# Substitutions in a helical minibinder against a SpoIIAA-like protein

The target was a SpoIIAA-like protein from Flavobacteriaceae, or possibly one domain of it.

Target sequence: MKSTPLATLDIDFATVKIYEHYVISQIKEGIVFEKKHLAKFHEIFETYYTGKPFVSIADRKNDYTIKPNMYMEQKFPSLVGIGVICYSEASYNISLFEQKFFKGNFSAFYSLKECISWAESIITKDNSKQ

Starting binder, 72 residues: SDAEEAAEAKARTKRLRKKLLRTAMKNVAIHRKIESEDEQIEFSMKMKEKNWEIQLEIFAARKVERDALARL

The predicted pose of the binder on its target:
């Protein structure tokens, strides 16, 4: 169940795997993430997670970067957490700066397993709050 | 030659990644010492801008490497 997404979207700049309470996005190497890419992610979030608390997981296996002002626009109504999977020490240290741009739950990990477990705990805690 | 160009681009990528790591680690240490939340946010944005500049140089070097290899 956890290893089988509800949908897999292959779009021009990323692969997006949709799960019941979290979404995993892997952006392609060399992408400079900007307003048009964020708009596409928000369109996807609206389709699958409107009114449904979820965690967004950024799988940073590929080298890409984010225009800095995009961090100020990442809010989405049902988005309750952001998890980042890092594959290098540099990526992990860079991710630590991103925590201050998101008022919800934010964490960085070196493994998918740890990140998914964290995401599920956030969803469980959020459901308890009602 | 194309092979030499690819090797030079690969070496430049490695140097840039080391620079990015050193820069990120130094600035995390500085960030942790900042007491004001507003100043931490401002510092984080400045550091993301600097890291972004280095990352763009990495992308350029990686493209040179890929293009040179494709011509071999």
């Amino acid at each position: 169940m956890k290893s089988t997404p509800l949908a897999t979207l292959d779009i021009d700049f990323a692969t997006v795997k949709i799960y019941e309470h979290y979404v995993i996005s892997q952006i392609k190497e060399g992408i400079v993430f900007e307003k048009k890419h964020l708009a596409k992610f928000h369109e996807i979030f609206e389709t699958y997670y409107t009114g449904k608390p979820f965690v967004s997981i950024a799988d940073r296996k590929n080298d890409y970067t984010i225009k800095p002002n995009m961090y100020m626009e990442q809010k989405f109504p049902s988005l309750v957490g952001i998890g980042v999977i890092c594959y290098s020490e540099a990526s992990y240290n860079i991710s630590l700066f991103e925590q201050k741009f998101f008022k919800g739950n934010f964490s960085a990990f070196y493994s998918l397993k740890e990140c998914i477990s964290w995401a599920e705990s956030i969803i469980t805690k959020d459901n308890s709050k009602q | 030659s194309d092979a030499e160009e690819a090797a030079e681009a690969k070496a430049r990528t490695k140097r840039l990644r080391k620079k990015l790591l050193r820069t990120a680690m130094k600035n995390v240490a500085i960030h942790r010492k900042i007491e004001s939340e507003d100043e931490q946010i401002e510092f984080s944005m400045k550091m993301k801008e600097k890291n972004w500049e280095i990352q763009l140089e990495i992308f350029a070097a990686r493209k040179v490497e890929r293009d040179a290899l494709a011509r071999l």

The site spanned both helices and loops. One target helix presented hydrophobic Ala90, Ile94, Leu96, Phe97 and Phe101 among polar Glu89, Asn93, Glu98 and Lys100. Nearby lay the target's Pro68, Tyr71 and Met72, and two loop segments, Glu29 to Val32 and Asp63 to Lys67. The binder met this surface with two helices.

All structures and effects on binding here are a prediction model's presumably reasonable estimates, and none was measured. Each round altered the best design so far, called the baseline, and was compared with it.

## Round 1: Met25Arg/Trp52Phe

Met25, on the binder's first helix, grazed the target's Glu89 and Asn93. Trp52, on the second, lay against the target's Val32, Thr65, Lys67 and Pro68. Replacing both brought a large predicted gain and set a new baseline.

Arg25 formed a salt bridge with Glu89, while Phe52 kept the tryptophan's partners and added the target's Ile66. Charge pairing and a better-fitting ring may both have helped.

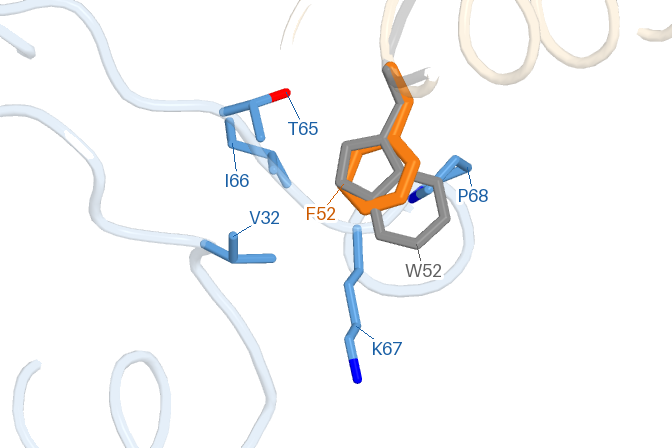
Trp52Phe, with the old side chain gray, the new one orange, and target Val32, Thr65, Ile66, Lys67 and Pro68 blue. Only one of the repeated predictions is pictured each time, with dashes for its possible hydrogen bonds; the text follows the consensus of the predictions, so the two can differ.

## Round 2: Ser44Asn/Arg66Leu

On the second helix, Ser44 sat against the target's Phe97 and Phe101, and Arg66 just reached its Glu29. The variant was a far poorer predicted binder and was dropped.

Asn44 hydrogen-bonded to the backbone of Phe97, and Leu66 found no lasting partner. A larger polar group may have been costly to bury beside the rings, though the lost arginine could also have mattered.

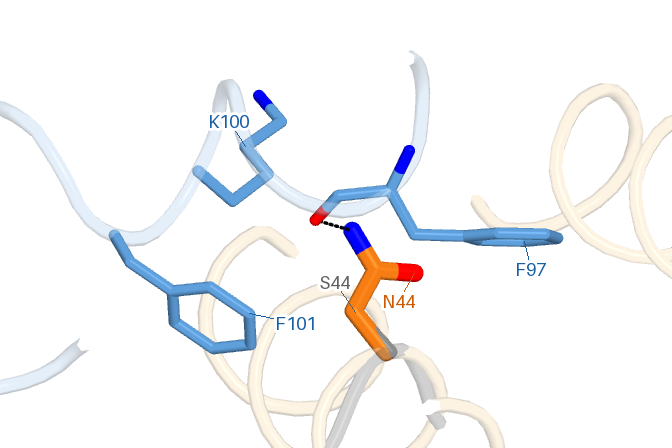
Ser44Asn beside target Phe97, Lys100 and Phe101.

## Round 3: Asn51Trp

Asn51, on the second helix, rested on the target's Ile94. Tryptophan here was predicted to stabilize the complex and was carried forward.

Its ring reached both Ile94 and the target's Phe97, and binder Lys48 regained contact with target Phe101. A hydrophobic side chain probably covered this nonpolar patch better than an amide did.

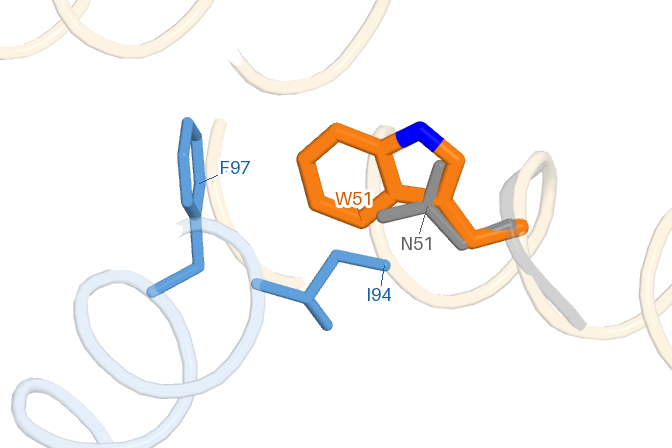
Asn51Trp beside target Ile94 and Phe97.

## Round 4: Lys48Arg

Lys48, midway along the second helix, hydrogen-bonded to the target's Tyr71, paired with its Glu98 and lay along its Ile94 and Phe101. By the model, the arginine variant was less likely to bind, so lysine stayed.

Arg48 held only Tyr71 among those partners. Its broad guanidinium group may have fitted these surroundings differently despite the same charge, but the contacts did not establish the cause of the loss.

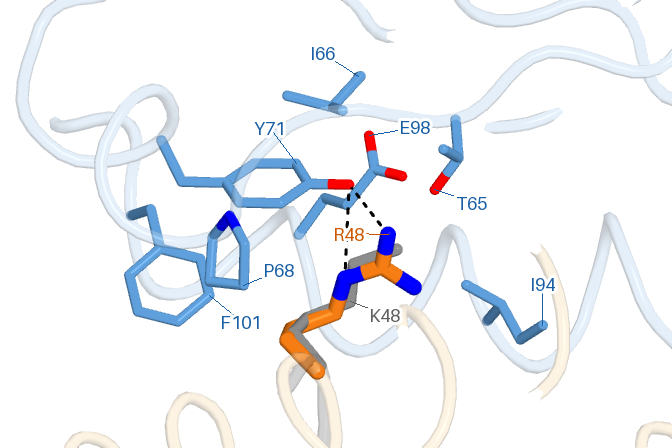
Lys48Arg among target Tyr71, Ile94, Glu98 and Phe101.

## Round 5: Ala24Phe

Ala24, on the first helix, lightly brushed the target's Ala90, Asn93, Ile94 and Phe97. The substitution gave a predicted loss and was not kept.

Phe24 leaned on Ile94 and Phe97, but binder Asn27 and Trp51 both lost Phe97. The new ring seemingly competed for surface that its neighbors already covered.

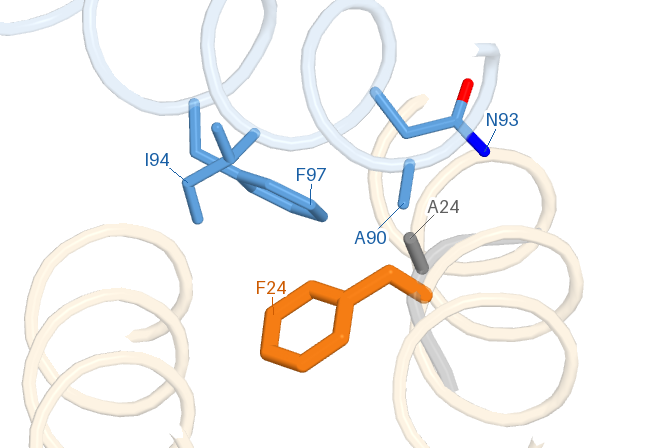
Ala24Phe facing target Ala90, Asn93, Ile94 and Phe97.

## Round 6: His31Leu/Phe59Leu

His31, on the first helix, contacted the target's Phe97 and Lys100. Phe59, on the second, covered target loop residues Gly30, Val32, Asp63, Tyr64 and Thr65. The two leucines made a better predicted binder, which became the baseline.

Leu31 kept both partners, Leu59 kept Gly30, Asp63 and Tyr64, and binder Arg62 gained a salt bridge to Asp63. Either a less polar neighbor for Phe97 or less bulk against the loops could explain the gain.

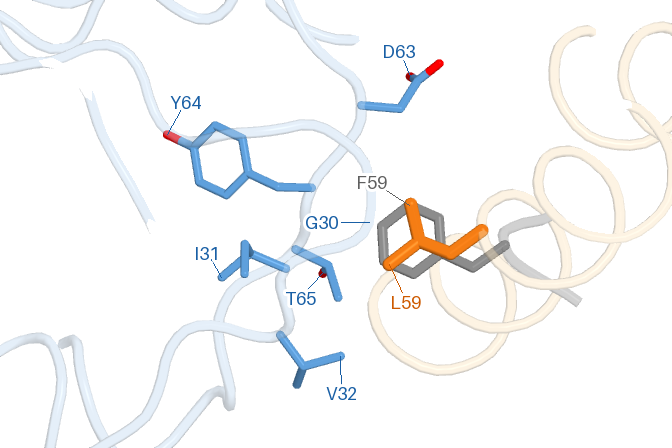
Phe59Leu against target Gly30 to Val32 and Asp63 to Thr65.

## Round 7: Glu37Asp/Ser44Phe

Binder Glu37 had no persistent partner, whereas Ser44 nestled among the target's Phe97, Lys100 and Phe101. This pair was predicted to destabilize the complex greatly, and the baseline stood.

Phe44 touched the target's Phe97, Glu98 and Phe101, but binder Val28, Leu31 and Phe43 each lost a contact. Together with round 2, this suggested little room at position 44, although neither round changed it alone.

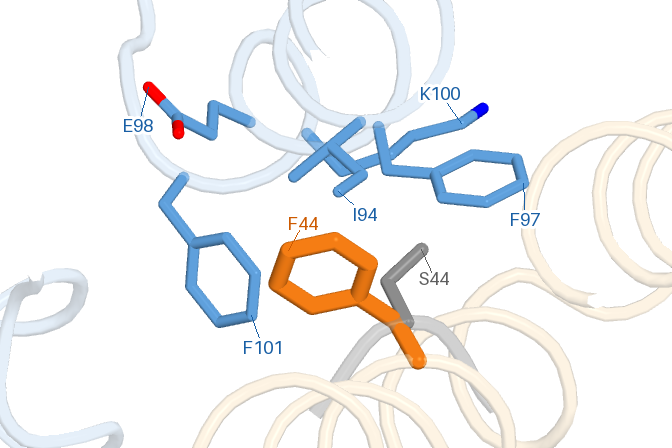
Ser44Phe beside target Phe97, Glu98, Lys100 and Phe101.

## Round 8: Lys48Glu

This substitution reversed the charge of binder Lys48, which bonded to the target's Tyr71 and Glu98. Predicted binding was about unchanged, and lysine was retained.

Glu48 kept the Tyr71 hydrogen bond and made another to the backbone of Glu98. The salt bridge thus appeared dispensable, so its loss alone was unlikely to explain round 4.

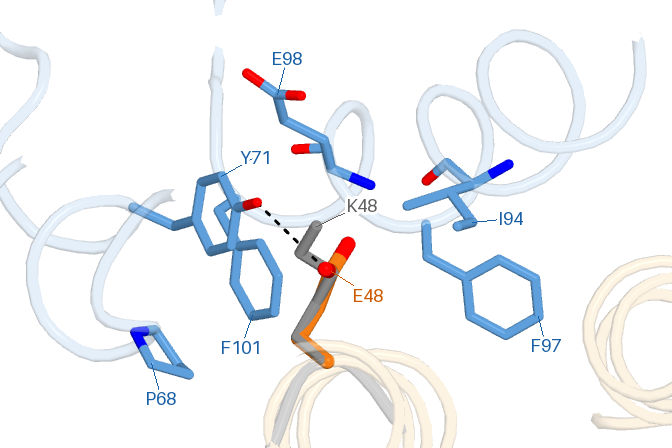
Lys48Glu among target Tyr71, Ile94, Glu98 and Phe101.

## Round 9: Leu20Lys/Gln40Arg/Ile41Val

Leu20, on the first helix, covered the target's Ala90 and Ile94. On the second, Gln40 hydrogen-bonded to target Lys100, and Ile41 met target Phe101. A large predicted loss followed, and the trio was discarded.

Lys20 brought charge to a nonpolar patch and lost Ala90, Arg40 put positive charge near Lys100, and the shorter Val41 only skimmed Phe101. Any of these could have contributed.

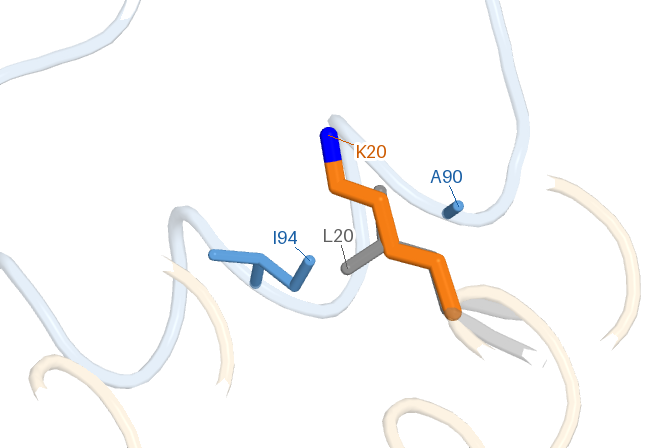
Leu20Lys beside target Ala90 and Ile94.

## Round 10: Ala24Phe/Arg62Asn

Binder Ala24 still lay loosely against the target helix, and Arg62, late in the second helix, formed salt bridges with target Glu29 and Asp63. The model rated this variant less likely to bind, leaving the baseline in place.

Phe24 again took Trp51's place on target Phe97, while Asn62 replaced the salt bridges with hydrogen bonds. Since Ala24Phe had been unfavorable alone, the effect of Asn62 remained unclear.

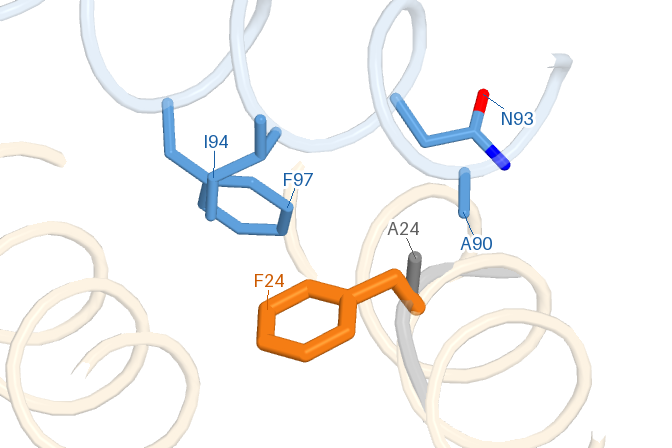
Ala24Phe near target Ala90, Asn93, Ile94 and Phe97.

## Round 11: Arg32Ile/Ile41Glu

Arg32, on the first helix, grazed the target's Leu96, and binder Ile41 rested on target Phe101. The result, a much poorer predicted binder, was set aside.

Ile32 made no stable contact. Glu41 still met Phe101, but binder Lys48 no longer did. A carboxylate may have suited that aromatic surface poorly, though its effect was not isolated.

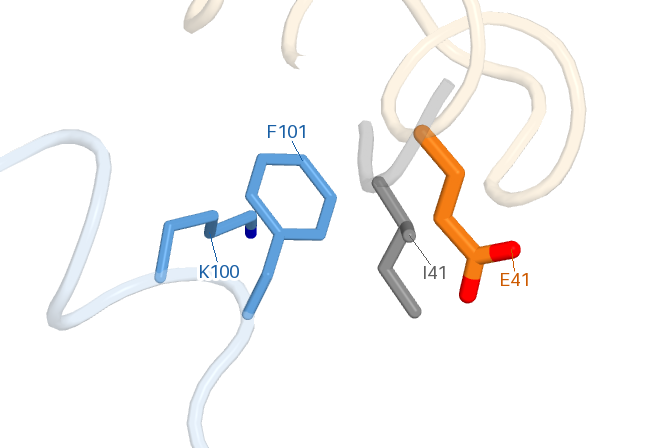
Ile41Glu beside target Lys100 and Phe101.

## Round 12: Asn27Ile/Glu37Tyr/Leu59Phe

In the binder, first-helix Asn27 touched target Phe97, Glu37 had no regular partner, and Leu59 met target Gly30, Asp63 and Tyr64. The combination was predicted to destabilize the complex severely and was dropped.

Ile27 kept Phe97, Tyr37 brushed target Lys100, and Phe59 added target Thr65. However, binder Val28 lost target Leu96 and Phe97, and binder Gln40 lost its hydrogen bond. The added bulk may have shifted how the helices sat.

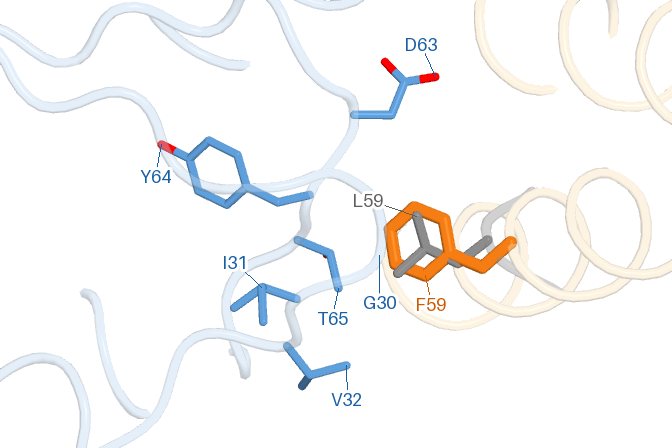
Leu59Phe against target Gly30, Asp63, Tyr64 and Thr65.

## Round 13: Arg25Ile/Arg32Gln/Leu59Arg

Binder Arg25 paired with target Glu89, Arg32 just reached target Leu96, and Leu59 lay on the loops. These substitutions produced a predicted loss, and none was kept.

Ile25 could not form the salt bridge, and Gln32 had no lasting contact. Arg59 hydrogen-bonded to the target's Gly30 backbone but left its Asp63 and Tyr64, while binder Gln55 lost its bond to target Thr65. The new bond apparently did not make up for these changes.

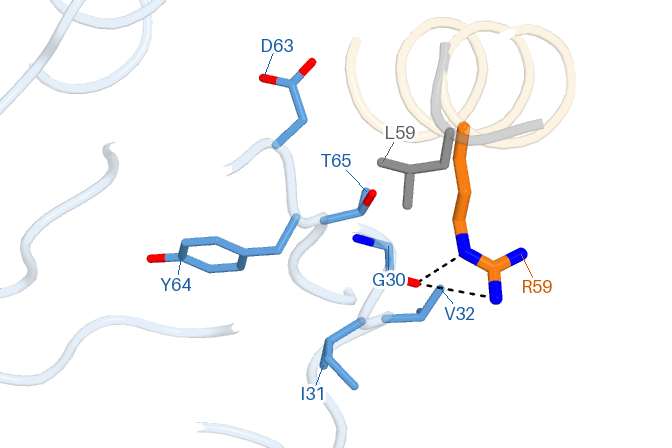
Leu59Arg against target Gly30, Val32, Asp63 and Tyr64.

## Round 14: Leu21Ser/Ala24Asn/Gln55Asn

On the first helix, Leu21 covered the target's Glu89 and Ala90, a turn from the lightly engaged Ala24. On the second, Gln55 hydrogen-bonded to target Thr65. By the model, the variant was far less likely to bind, and the baseline held.

Ser21 lost touch with the target, and the shorter Asn55 met Thr65 without bonding. Asn24 did bond to the Ala90 backbone, but lost coverage and reach probably counted for more.

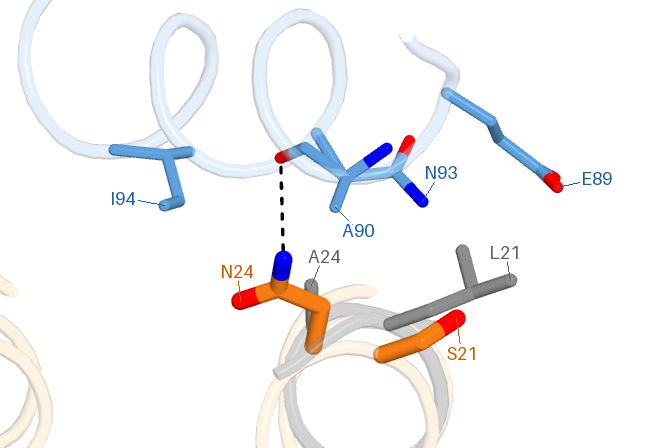
Ala24Asn and Leu21Ser facing target Glu89, Ala90, Asn93 and Ile94.

## Round 15: Asn27Gly/Lys48Arg/Arg62Lys

Binder Asn27 lay on target Phe97, Lys48 bonded to target Tyr71 and Glu98, and Arg62 paired with target Glu29 and Asp63. Together the substitutions gave a better predicted binder and entered the baseline.

Gly27 scarcely met Phe97, and Lys62 kept both salt bridges while settling against Asp63. Unlike in round 4, Arg48 held Glu98 as well as Tyr71, hydrogen-bonded to target Thr65 and touched target Pro68. The accompanying substitutions may have let arginine sit differently, but no single one could be credited.

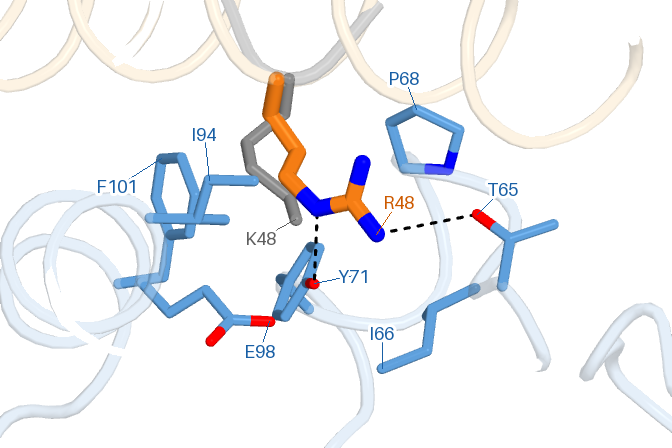
Lys48Arg among target Thr65, Pro68, Tyr71 and Glu98.

## Round 16: Phe52Met

Binder Phe52 lay against the target's Val32 and the stretch from Thr65 to Pro68. Methionine brought neither a clear predicted gain nor a loss, so phenylalanine stayed.

Met52 retained target Thr65, Lys67 and Pro68. A flexible hydrophobic chain seemed able to stand in for the ring.

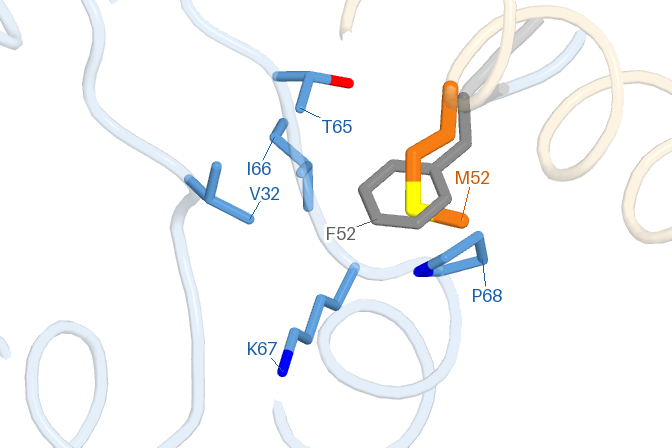
Phe52Met beside target Val32 and Thr65 to Pro68.

## Round 17: Thr23Ala/Ile41Lys/Trp51Leu

In the binder, first-helix Thr23 had no steady partner, Ile41 touched target Phe101, and Trp51 covered target Ile94 and Phe97. The model found the variant about as likely to bind, and the baseline remained.

Ala23 stayed off the interface, Lys41 kept Phe101, and Leu51 kept Phe97. Lysine's hydrocarbon stem and leucine may have supplied enough nonpolar surface, although opposing effects could have cancelled.

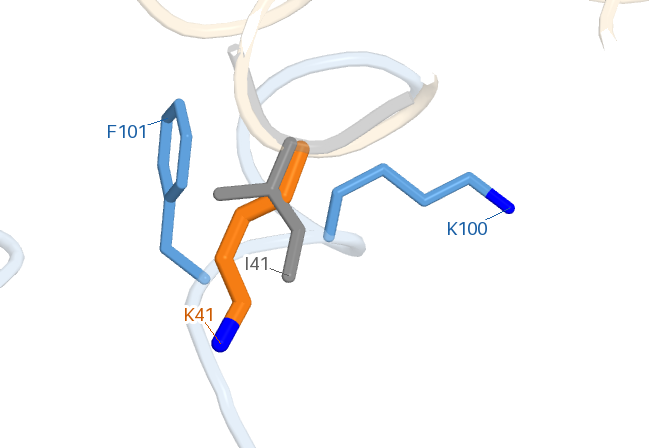
Ile41Lys beside target Lys100 and Phe101.

## Round 18: Phe43Ile/Phe52Gln

On the second helix, Phe43 met the target's Phe97, and Phe52 covered its Val32 and Thr65 to Pro68. Removing both rings caused a large predicted loss, and the variant was discarded.

Ile43 no longer engaged the target, Gln52 held only Thr65, and binder Ser44 lost target Phe97 and Lys100. Reduced hydrophobic coverage at either position was a plausible cause.

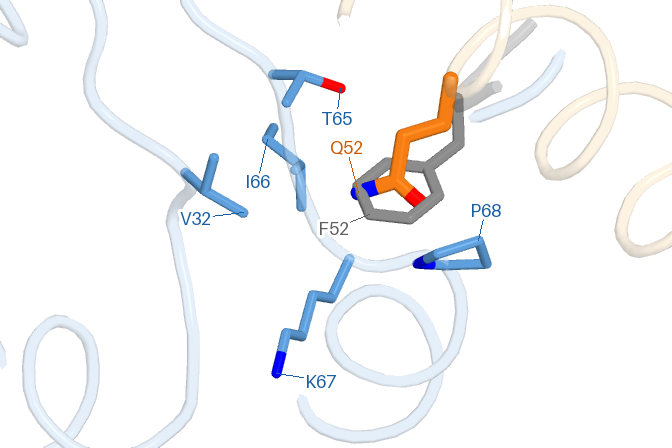
Phe52Gln beside target Val32 and Thr65 to Pro68.

## The final design

The best design came from round 15 and carried Met25Arg/Asn27Gly/His31Leu/Lys48Arg/Asn51Trp/Trp52Phe/Phe59Leu/Arg62Lys. It was a far better predicted binder than the start, with a confidently modelled interface.

Final sequence: SDAEEAAEAKARTKRLRKKLLRTARKGVAILRKIESEDEQIEFSMKMREKWFEIQLEILAAKKVERDALARL

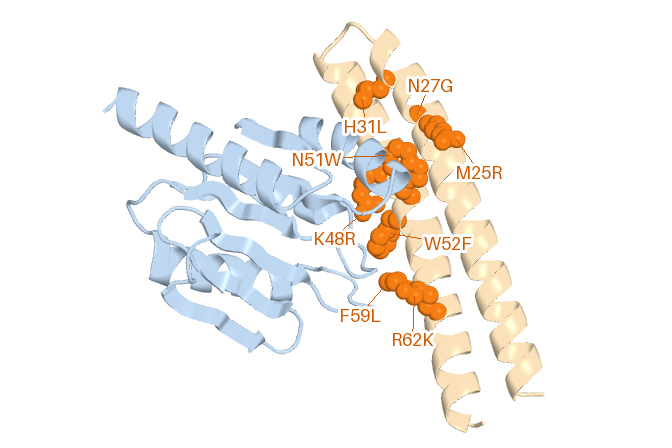
The final complex, with the target pale blue, the binder pale orange and side chains that differ from the start as orange spheres.

## What this target wants from a binder

The predictions favored hydrophobic coverage of the target helix, especially Ile94, Phe97 and Phe101, supplied by binder Leu20, Leu21, Val28, Leu31, Ile41, Phe43, Met45, Met47 and Trp51. Against the loops, they favored phenylalanine or methionine at binder position 52, and leucine at 59.

Polar contacts bordered this core in the favored design. Binder Arg25 paired with target Glu89, Gln40 with target Lys100, Gln55 with target Thr65, and Lys62 with target Glu29 and Asp63. Every residue tried at binder position 48 hydrogen-bonded to target Tyr71, and fit there seemed to matter more than charge.

The predictions went against variants that enlarged binder Ala24 or Ser44, or placed polar residues at positions 20, 21 or 52, although most of that evidence came from combined substitutions. A new contact often came with a predicted loss when neighboring residues gave up theirs.